Interviewer: The target is a DUF6894 domain-containing protein from Methylobacteriaceae, with this sequence: MTLPRYYFDIEDETVVPDTEGRVLPDRAAARIEALARGADFAADPEKLGGAGVVVVTVRDAPDRVVMRLRLVCQIEDLVD

The starting minibinder is: SNNVPDSMRRGTLVLILEDDDGNVAGRLPVPFKNENEVREKLAEALRDFLVVAGVIAPDDKGYRVRVVKEGDRRRVIIERI

Structure prediction before any mutation:
Amino acid sequence: MTLPRYYFDIEDETVVPDTEGRVLPDRAAARIEALARGADFAADPEKLGGAGVVVVTVRDAPDRVVMRLRLVCQIEDLVD
Amino acid sequence: SNNVPDSMRRGTLVLILEDDDGNVAGRLPVPFKNENEVREKLAEALRDFLVVAGVIAPDDKGYRVRVVKEGDRRRVIIERI
């Protein structure tokens, strides 16, 4: 049996689709990979941008989303 | 301890894992005092988020989150110990 291939699309203001994917043994491994990719992306303050939301969408087939990780950055503004 | 530029703002990074039905499997707010510490705060919280999201058990000591410096870039690595 072949192991599943998961795809990790990253969206901040635009979507960057993952066309390569990664073979991982199960959904638990895919959750860990999604978190690692989202954390790596969010660790750069410039990548969080003004919108303040990053979404990692995990697919195991072209039309099949298996989970989403959202990283929402809520900046405390001192609004006049 | 040192002066923080006016552009360095505090906030909260909220981590949310959703399953394929759109249900929230885990949610963890990660506060930061300024934007420069977001990386470190996130790295410190990643293990807790794995627990909250049900990926690992609360007493599982077999995973470590590391921030590895590669030149001027940082990478987040989640690894089994």

Every structure and every effect on binding described here comes from computation, not experiment.

The first round is T12I, in the binder's first strand. How does it fare?

Designer: It comes out behind in the prediction. Both residues make the same backbone hydrogen bond with target Q74, so the contacts don't explain the drop. The start remains our working design.

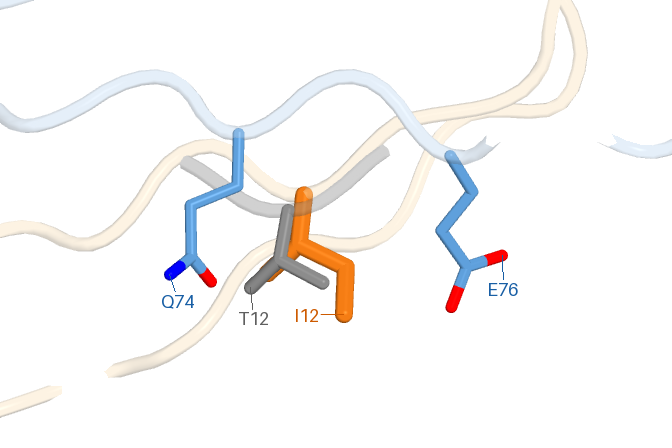
Binder replacement T12I near target Q74 and E76, with the old side chain gray, the new one orange and target residues blue. Only one of the repeated predictions is pictured each time, with dashes for its possible hydrogen bonds; only those that persist from model to model count as bonds in the text.

Interviewer: What about I78Y, in the fourth strand?

Designer: It is predicted to be tolerated, with no real change, so I78 stays. Isoleucine rests against target I32, L35 and A36. Tyrosine keeps I32 and A36 but loses L35, suggesting that this helical surface accepts a ring without rewarding it.

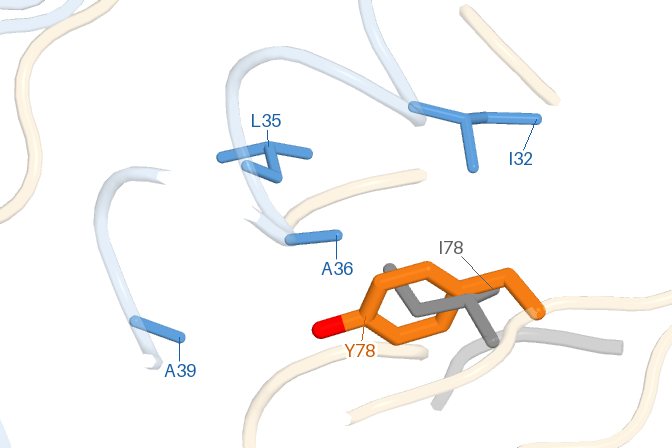
Binder replacement I78Y beside target I32, L35, A36 and A39.

Interviewer: And D20I/F49L, in a loop and the first helix?

Designer: The pair is predicted to be damaging. Binder D20 forms a salt bridge with target R27, which isoleucine cannot make, and binder F49 covers target L35 and L69. The variant has no reliable modelled placement, and neither replacement can be blamed alone.

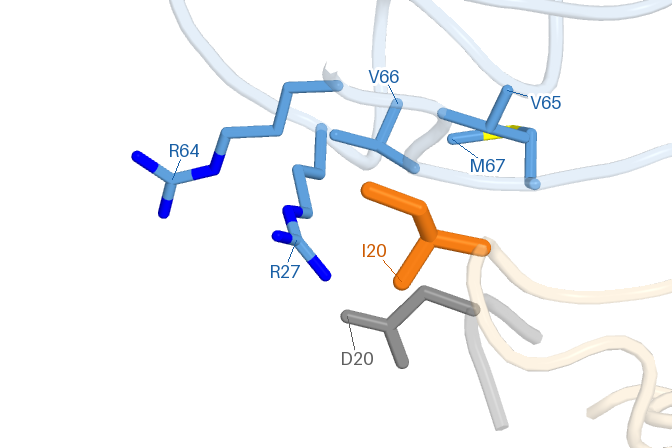
Binder replacement D20I, laid onto the earlier design's pose, near target R27, V65 and V66.

Interviewer: How does L13P do in the first strand?

Designer: It comes out far behind in the prediction. Leucine touches target L71 and C73, whereas the variant cannot be placed with confidence. Proline probably distorts this strand, whose backbone pairs with the target's.

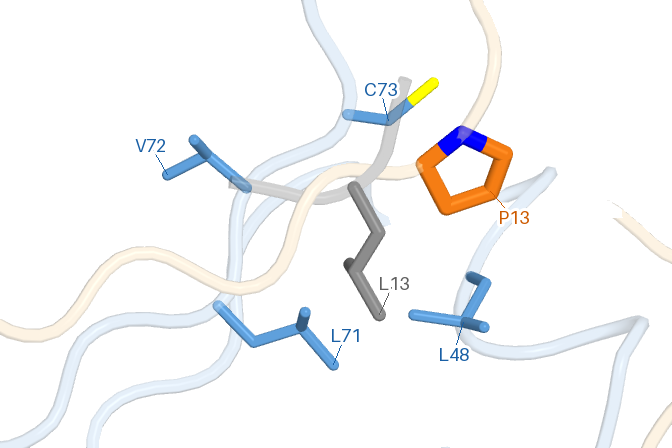
Binder replacement L13P with target L48, L71, V72 and C73.

Interviewer: Back in the loop, what does D20T do?

Designer: The prediction puts it behind. Threonine lies against target V65 and V66, but gives up the salt bridge to target R27 and the backbone hydrogen bond with V66. An acidic side chain seems to help anchor this loop.

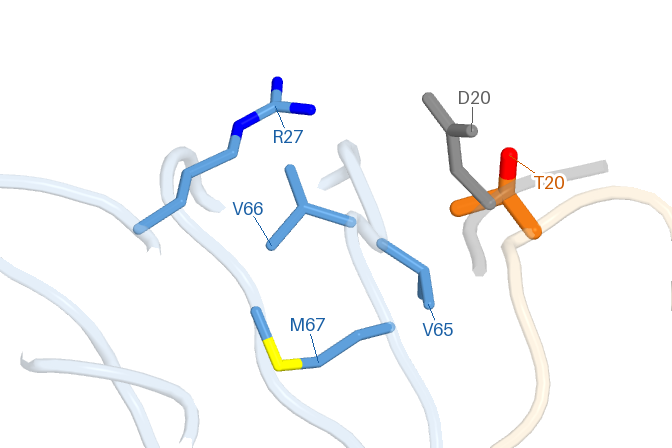
Binder replacement D20T near target R27, V65, V66 and M67.

Interviewer: What happens with L13R/R39V, in the first strand and first helix?

Designer: Together they are predicted to be damaging. Binder R13 hydrogen-bonds to the backbone of target A42 and touches target L48 and C73. Binder V39 still meets target A43 but loses arginine's hydrogen bond to it. Putting a charge among nonpolar residues may be costly, though the two effects can't be separated.

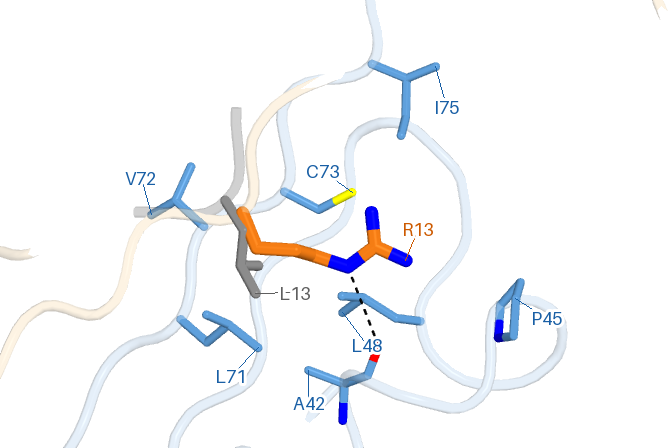
Binder replacement L13R among target A42, L48, L71 and C73.

Interviewer: And G11V, in the first strand?

Designer: It comes out ahead in the prediction and becomes the working design. Like glycine, valine only grazes the target around Q74 and I75. Elsewhere, binder V4 now meets target D77 and binder M8 pairs backbones with target L78, although binder L13 and F32 lose contacts. Valine favors strand geometry, so it may steady this end of the pairing.

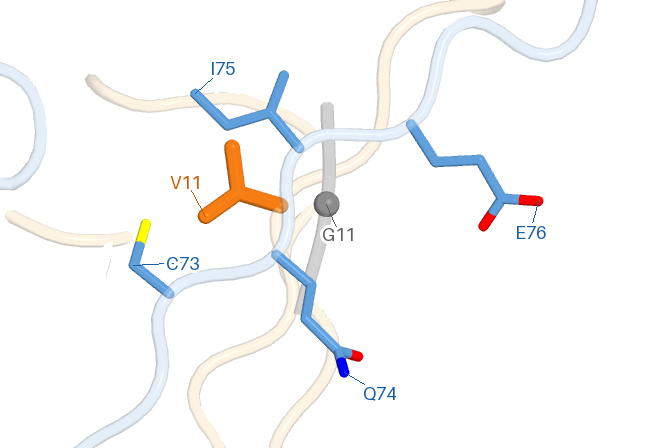
Binder replacement G11V alongside target C73, Q74, I75 and E76.

Interviewer: What about L15W/E18Q, along the same strand?

Designer: That is predicted to be severely damaging. Binder L15 sits against target L71, and binder E18 forms a salt bridge with target R70. Tryptophan may crowd the interface while glutamine removes the charge, but there is no trustworthy pose to check this against.

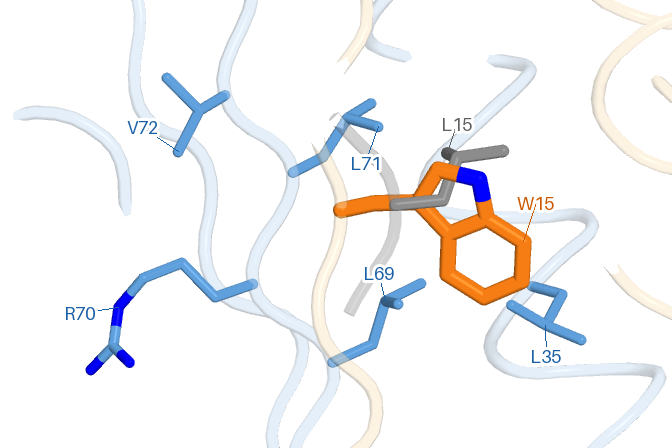
Binder replacement L15W near target L35, L69, R70 and L71.

Interviewer: How does T12R/V76I fare, in the first and fourth strands?

Designer: It falls behind in the prediction. Binder R12 gains a salt bridge with target E76, and its backbone partner shifts from target Q74 to E76. Binder I76 loses valine's contact with target A36, and binder V4 and M8 lose packing too. The strand pairing may have slipped, but either replacement could be responsible.

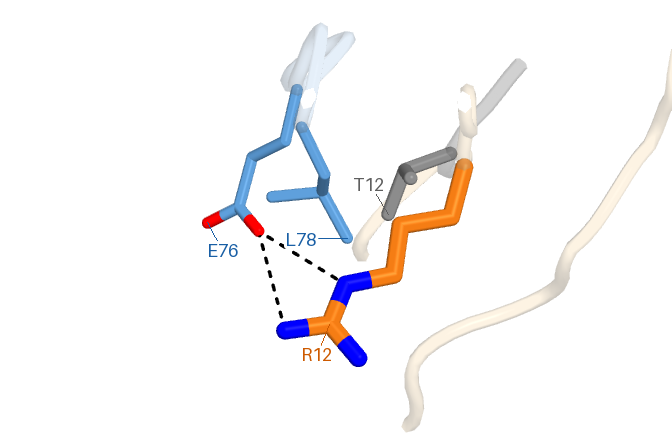
Binder replacement T12R near target E76 and L78, with the old binder laid onto the new pose.

Interviewer: And L13S, in the first strand?

Designer: The prediction leaves it far behind. In the working design, leucine touches target A42; with serine, the binder's placement is uncertain. Taken with proline, this suggests the position needs nonpolar bulk on a regular strand.

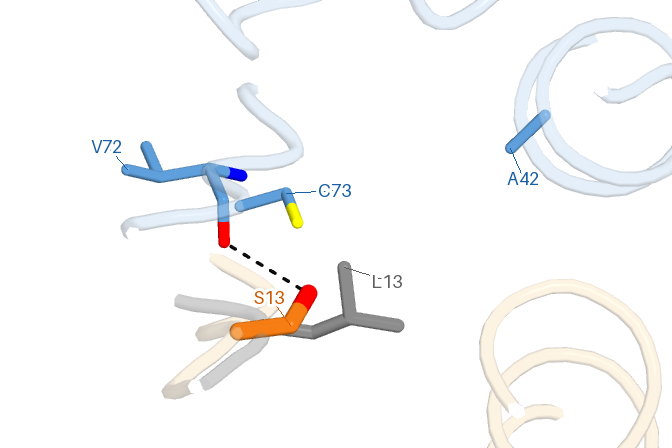
Binder replacement L13S with target A42, V72 and C73.

Interviewer: What does V76N do in the fourth strand?

Designer: It is predicted to be damaging. Valine nestles against target A36 and A39. Asparagine adds a hydrogen bond to target D40 but loses A36, and that bond probably doesn't repay the cost of taking an amide out of water.

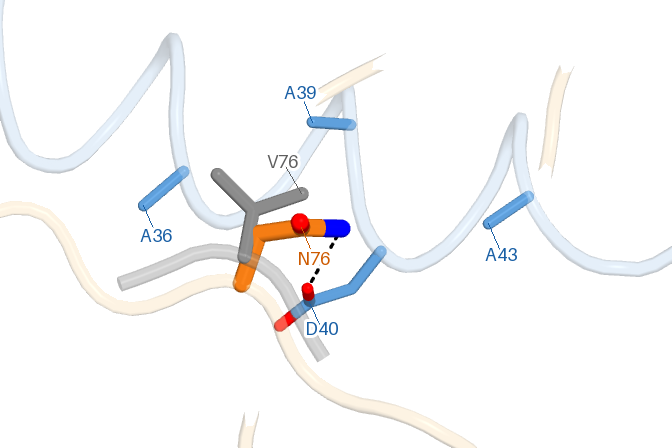
Binder replacement V76N facing target A36, A39, D40 and A43.

Interviewer: How about R9L/L17Y, both in the first strand?

Designer: They come out far behind in the prediction. Binder R9 pairs with the charge of target D77, and binder L17 fits against target R31 and M67. Lost charge or added bulk could each matter, but the variant gives no dependable structure.

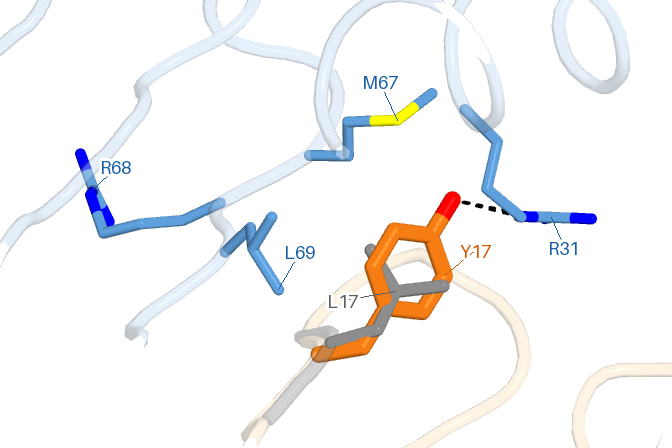
Binder replacement L17Y near target R31, M67, R68 and L69.

Interviewer: And L15M/D20E, in that strand and the following loop?

Designer: This pair is predicted to be advantageous, and both join the working design. Methionine keeps leucine's contact with target L71. Glutamate holds on to target V66 and forms the salt bridge with target R27, which aspartate no longer makes at this stage. Binder V38 also meets target L48. Glutamate's longer reach may help, though neither replacement is tried alone.

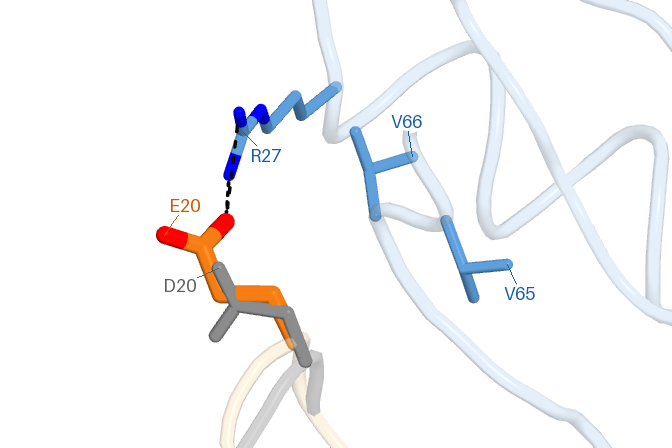
Binder replacement D20E beside target R27, V65 and V66.

Interviewer: What happens with V76M, in the fourth strand?

Designer: It comes out behind in the prediction. Methionine touches target A39 and D40 but loses A36, and binder R75 ends up near target R22, another positive charge. The longer side chain may nudge the strand out of place.

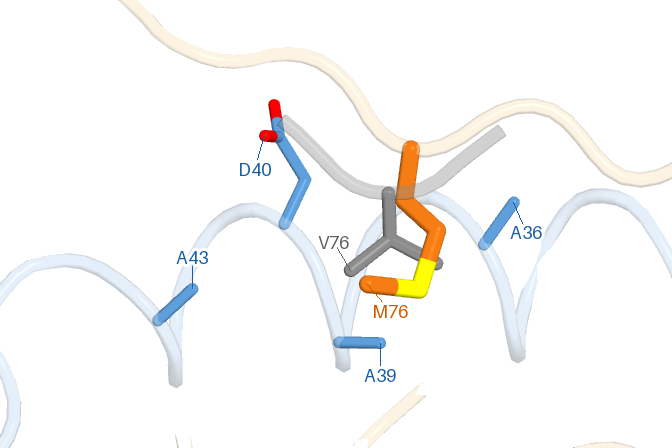
Binder replacement V76M facing target A36, A39, D40 and A43.

Interviewer: And V76K?

Designer: Lysine is also predicted to be damaging. It makes no lasting contact with the target, losing both valine's packing and the backbone hydrogen bond to target D40. This alanine-rich patch appears to prefer something compact and nonpolar.

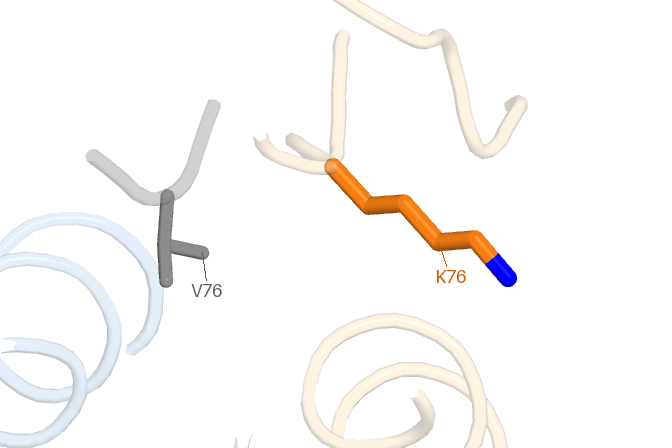
Binder replacement V76K, with the old binder laid onto the new pose and no target residue near enough to draw.

Interviewer: How does V11T do in the first strand?

Designer: In the prediction it lands behind. Threonine skims target C73, Q74 and I75 just as valine does, so local contacts offer no explanation. Farther away, binder L17 loses target L69 and binder V38 loses target L48.

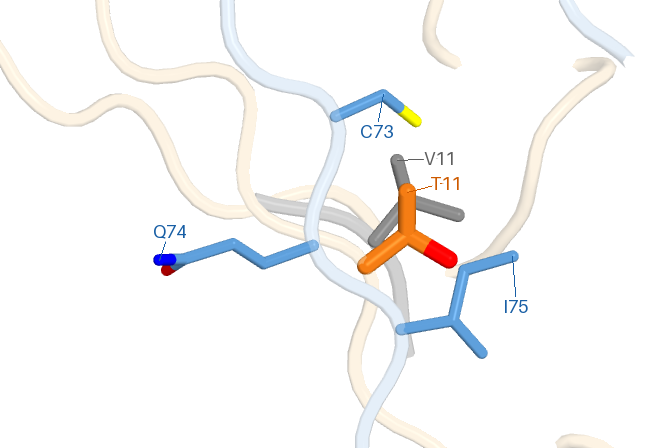
Binder replacement V11T alongside target C73, Q74 and I75.

Interviewer: What about E35L, in the binder's first helix?

Designer: It comes out far ahead in the prediction and enters the working design. Glutamate leans on target L48, whereas leucine settles against target P45 and E46. Binder V38 moves onto P45 too, binder R39 forms a salt bridge with E46, and binder D72 gains a backbone hydrogen bond to target K47. Removing a negative charge near target E46 plausibly lets the helix seat better.

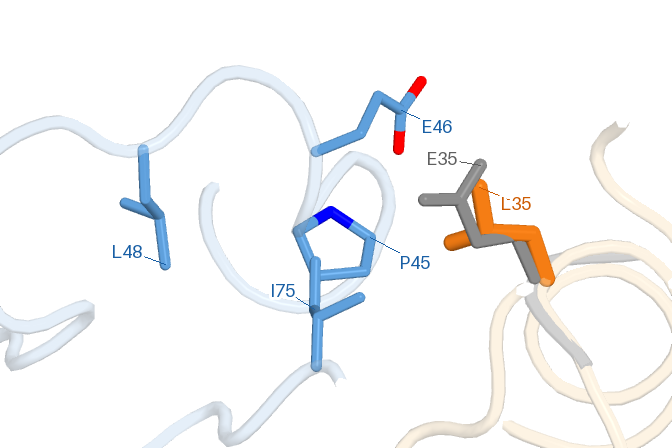
Binder replacement E35L near target P45, E46, L48 and I75.

Interviewer: And L46A, in the same helix?

Designer: It is predicted to be severely damaging, so leucine stays. Binder L46 spans target L35 and A39, while alanine reaches only the former, probably leaving a hollow in the nonpolar interface. The binder's own L35 also loses target E46.

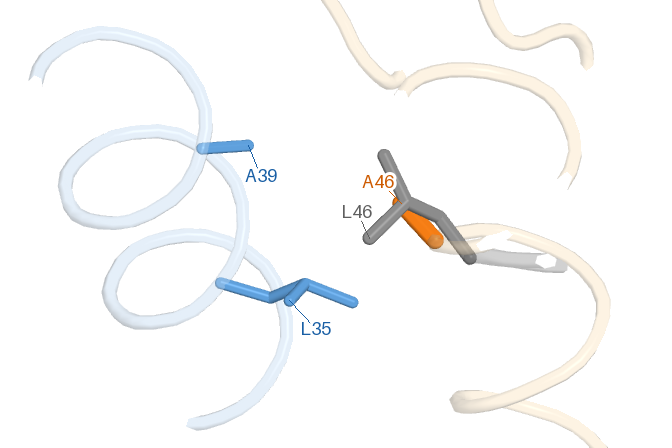
Binder replacement L46A against target L35 and A39.

Interviewer: Which design is best overall?

Designer: The one carrying G11V/L15M/D20E/E35L. It comes out far ahead of the start in the prediction, with a confidently modelled interface. Its sequence is: SNNVPDSMRRVTLVMILEDEDGNVAGRLPVPFKNLNEVREKLAEALRDFLVVAGVIAPDDKGYRVRVVKEGDRRRVIIERI

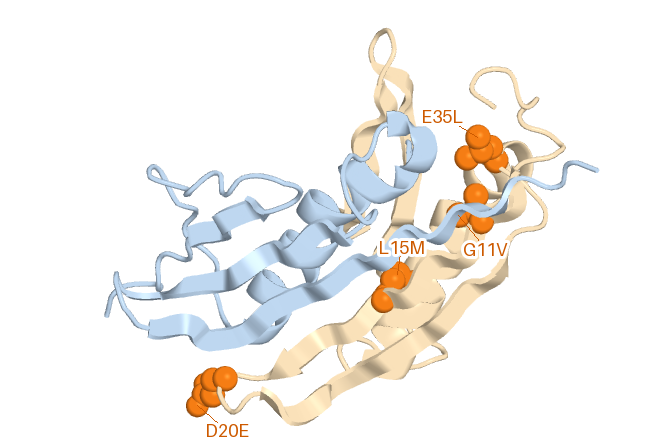
The whole final complex, with the target pale blue, the binder pale orange and side chains that differ from the start as orange spheres.

Interviewer: What does this target want from a binder?

Designer: The predictions favor a strand that pairs backbones with the target from V66 to L78, through the binder's even-numbered positions from 8 to 20. Along it, they prefer valine at 11, threonine at 12 and leucine at 13. Complementary charges line the pairing: binder R9, R10, E18 and E20 meet target D77, E76, R70 and R27, respectively.

They also favor nonpolar cover for the target's helical face, from I32 to P45. The binder supplies this with leucines at 35, 42, 46 and 50, F49, a compact valine at 76, and isoleucine at 78, where tyrosine is tolerated.

They argue against proline or serine at binder position 13, losing the acid at 20, keeping glutamate at 35, shrinking 46 to alanine, and long or polar side chains at 76. Large rings at 15 and 17 are suspect too, though they appear only in paired replacements.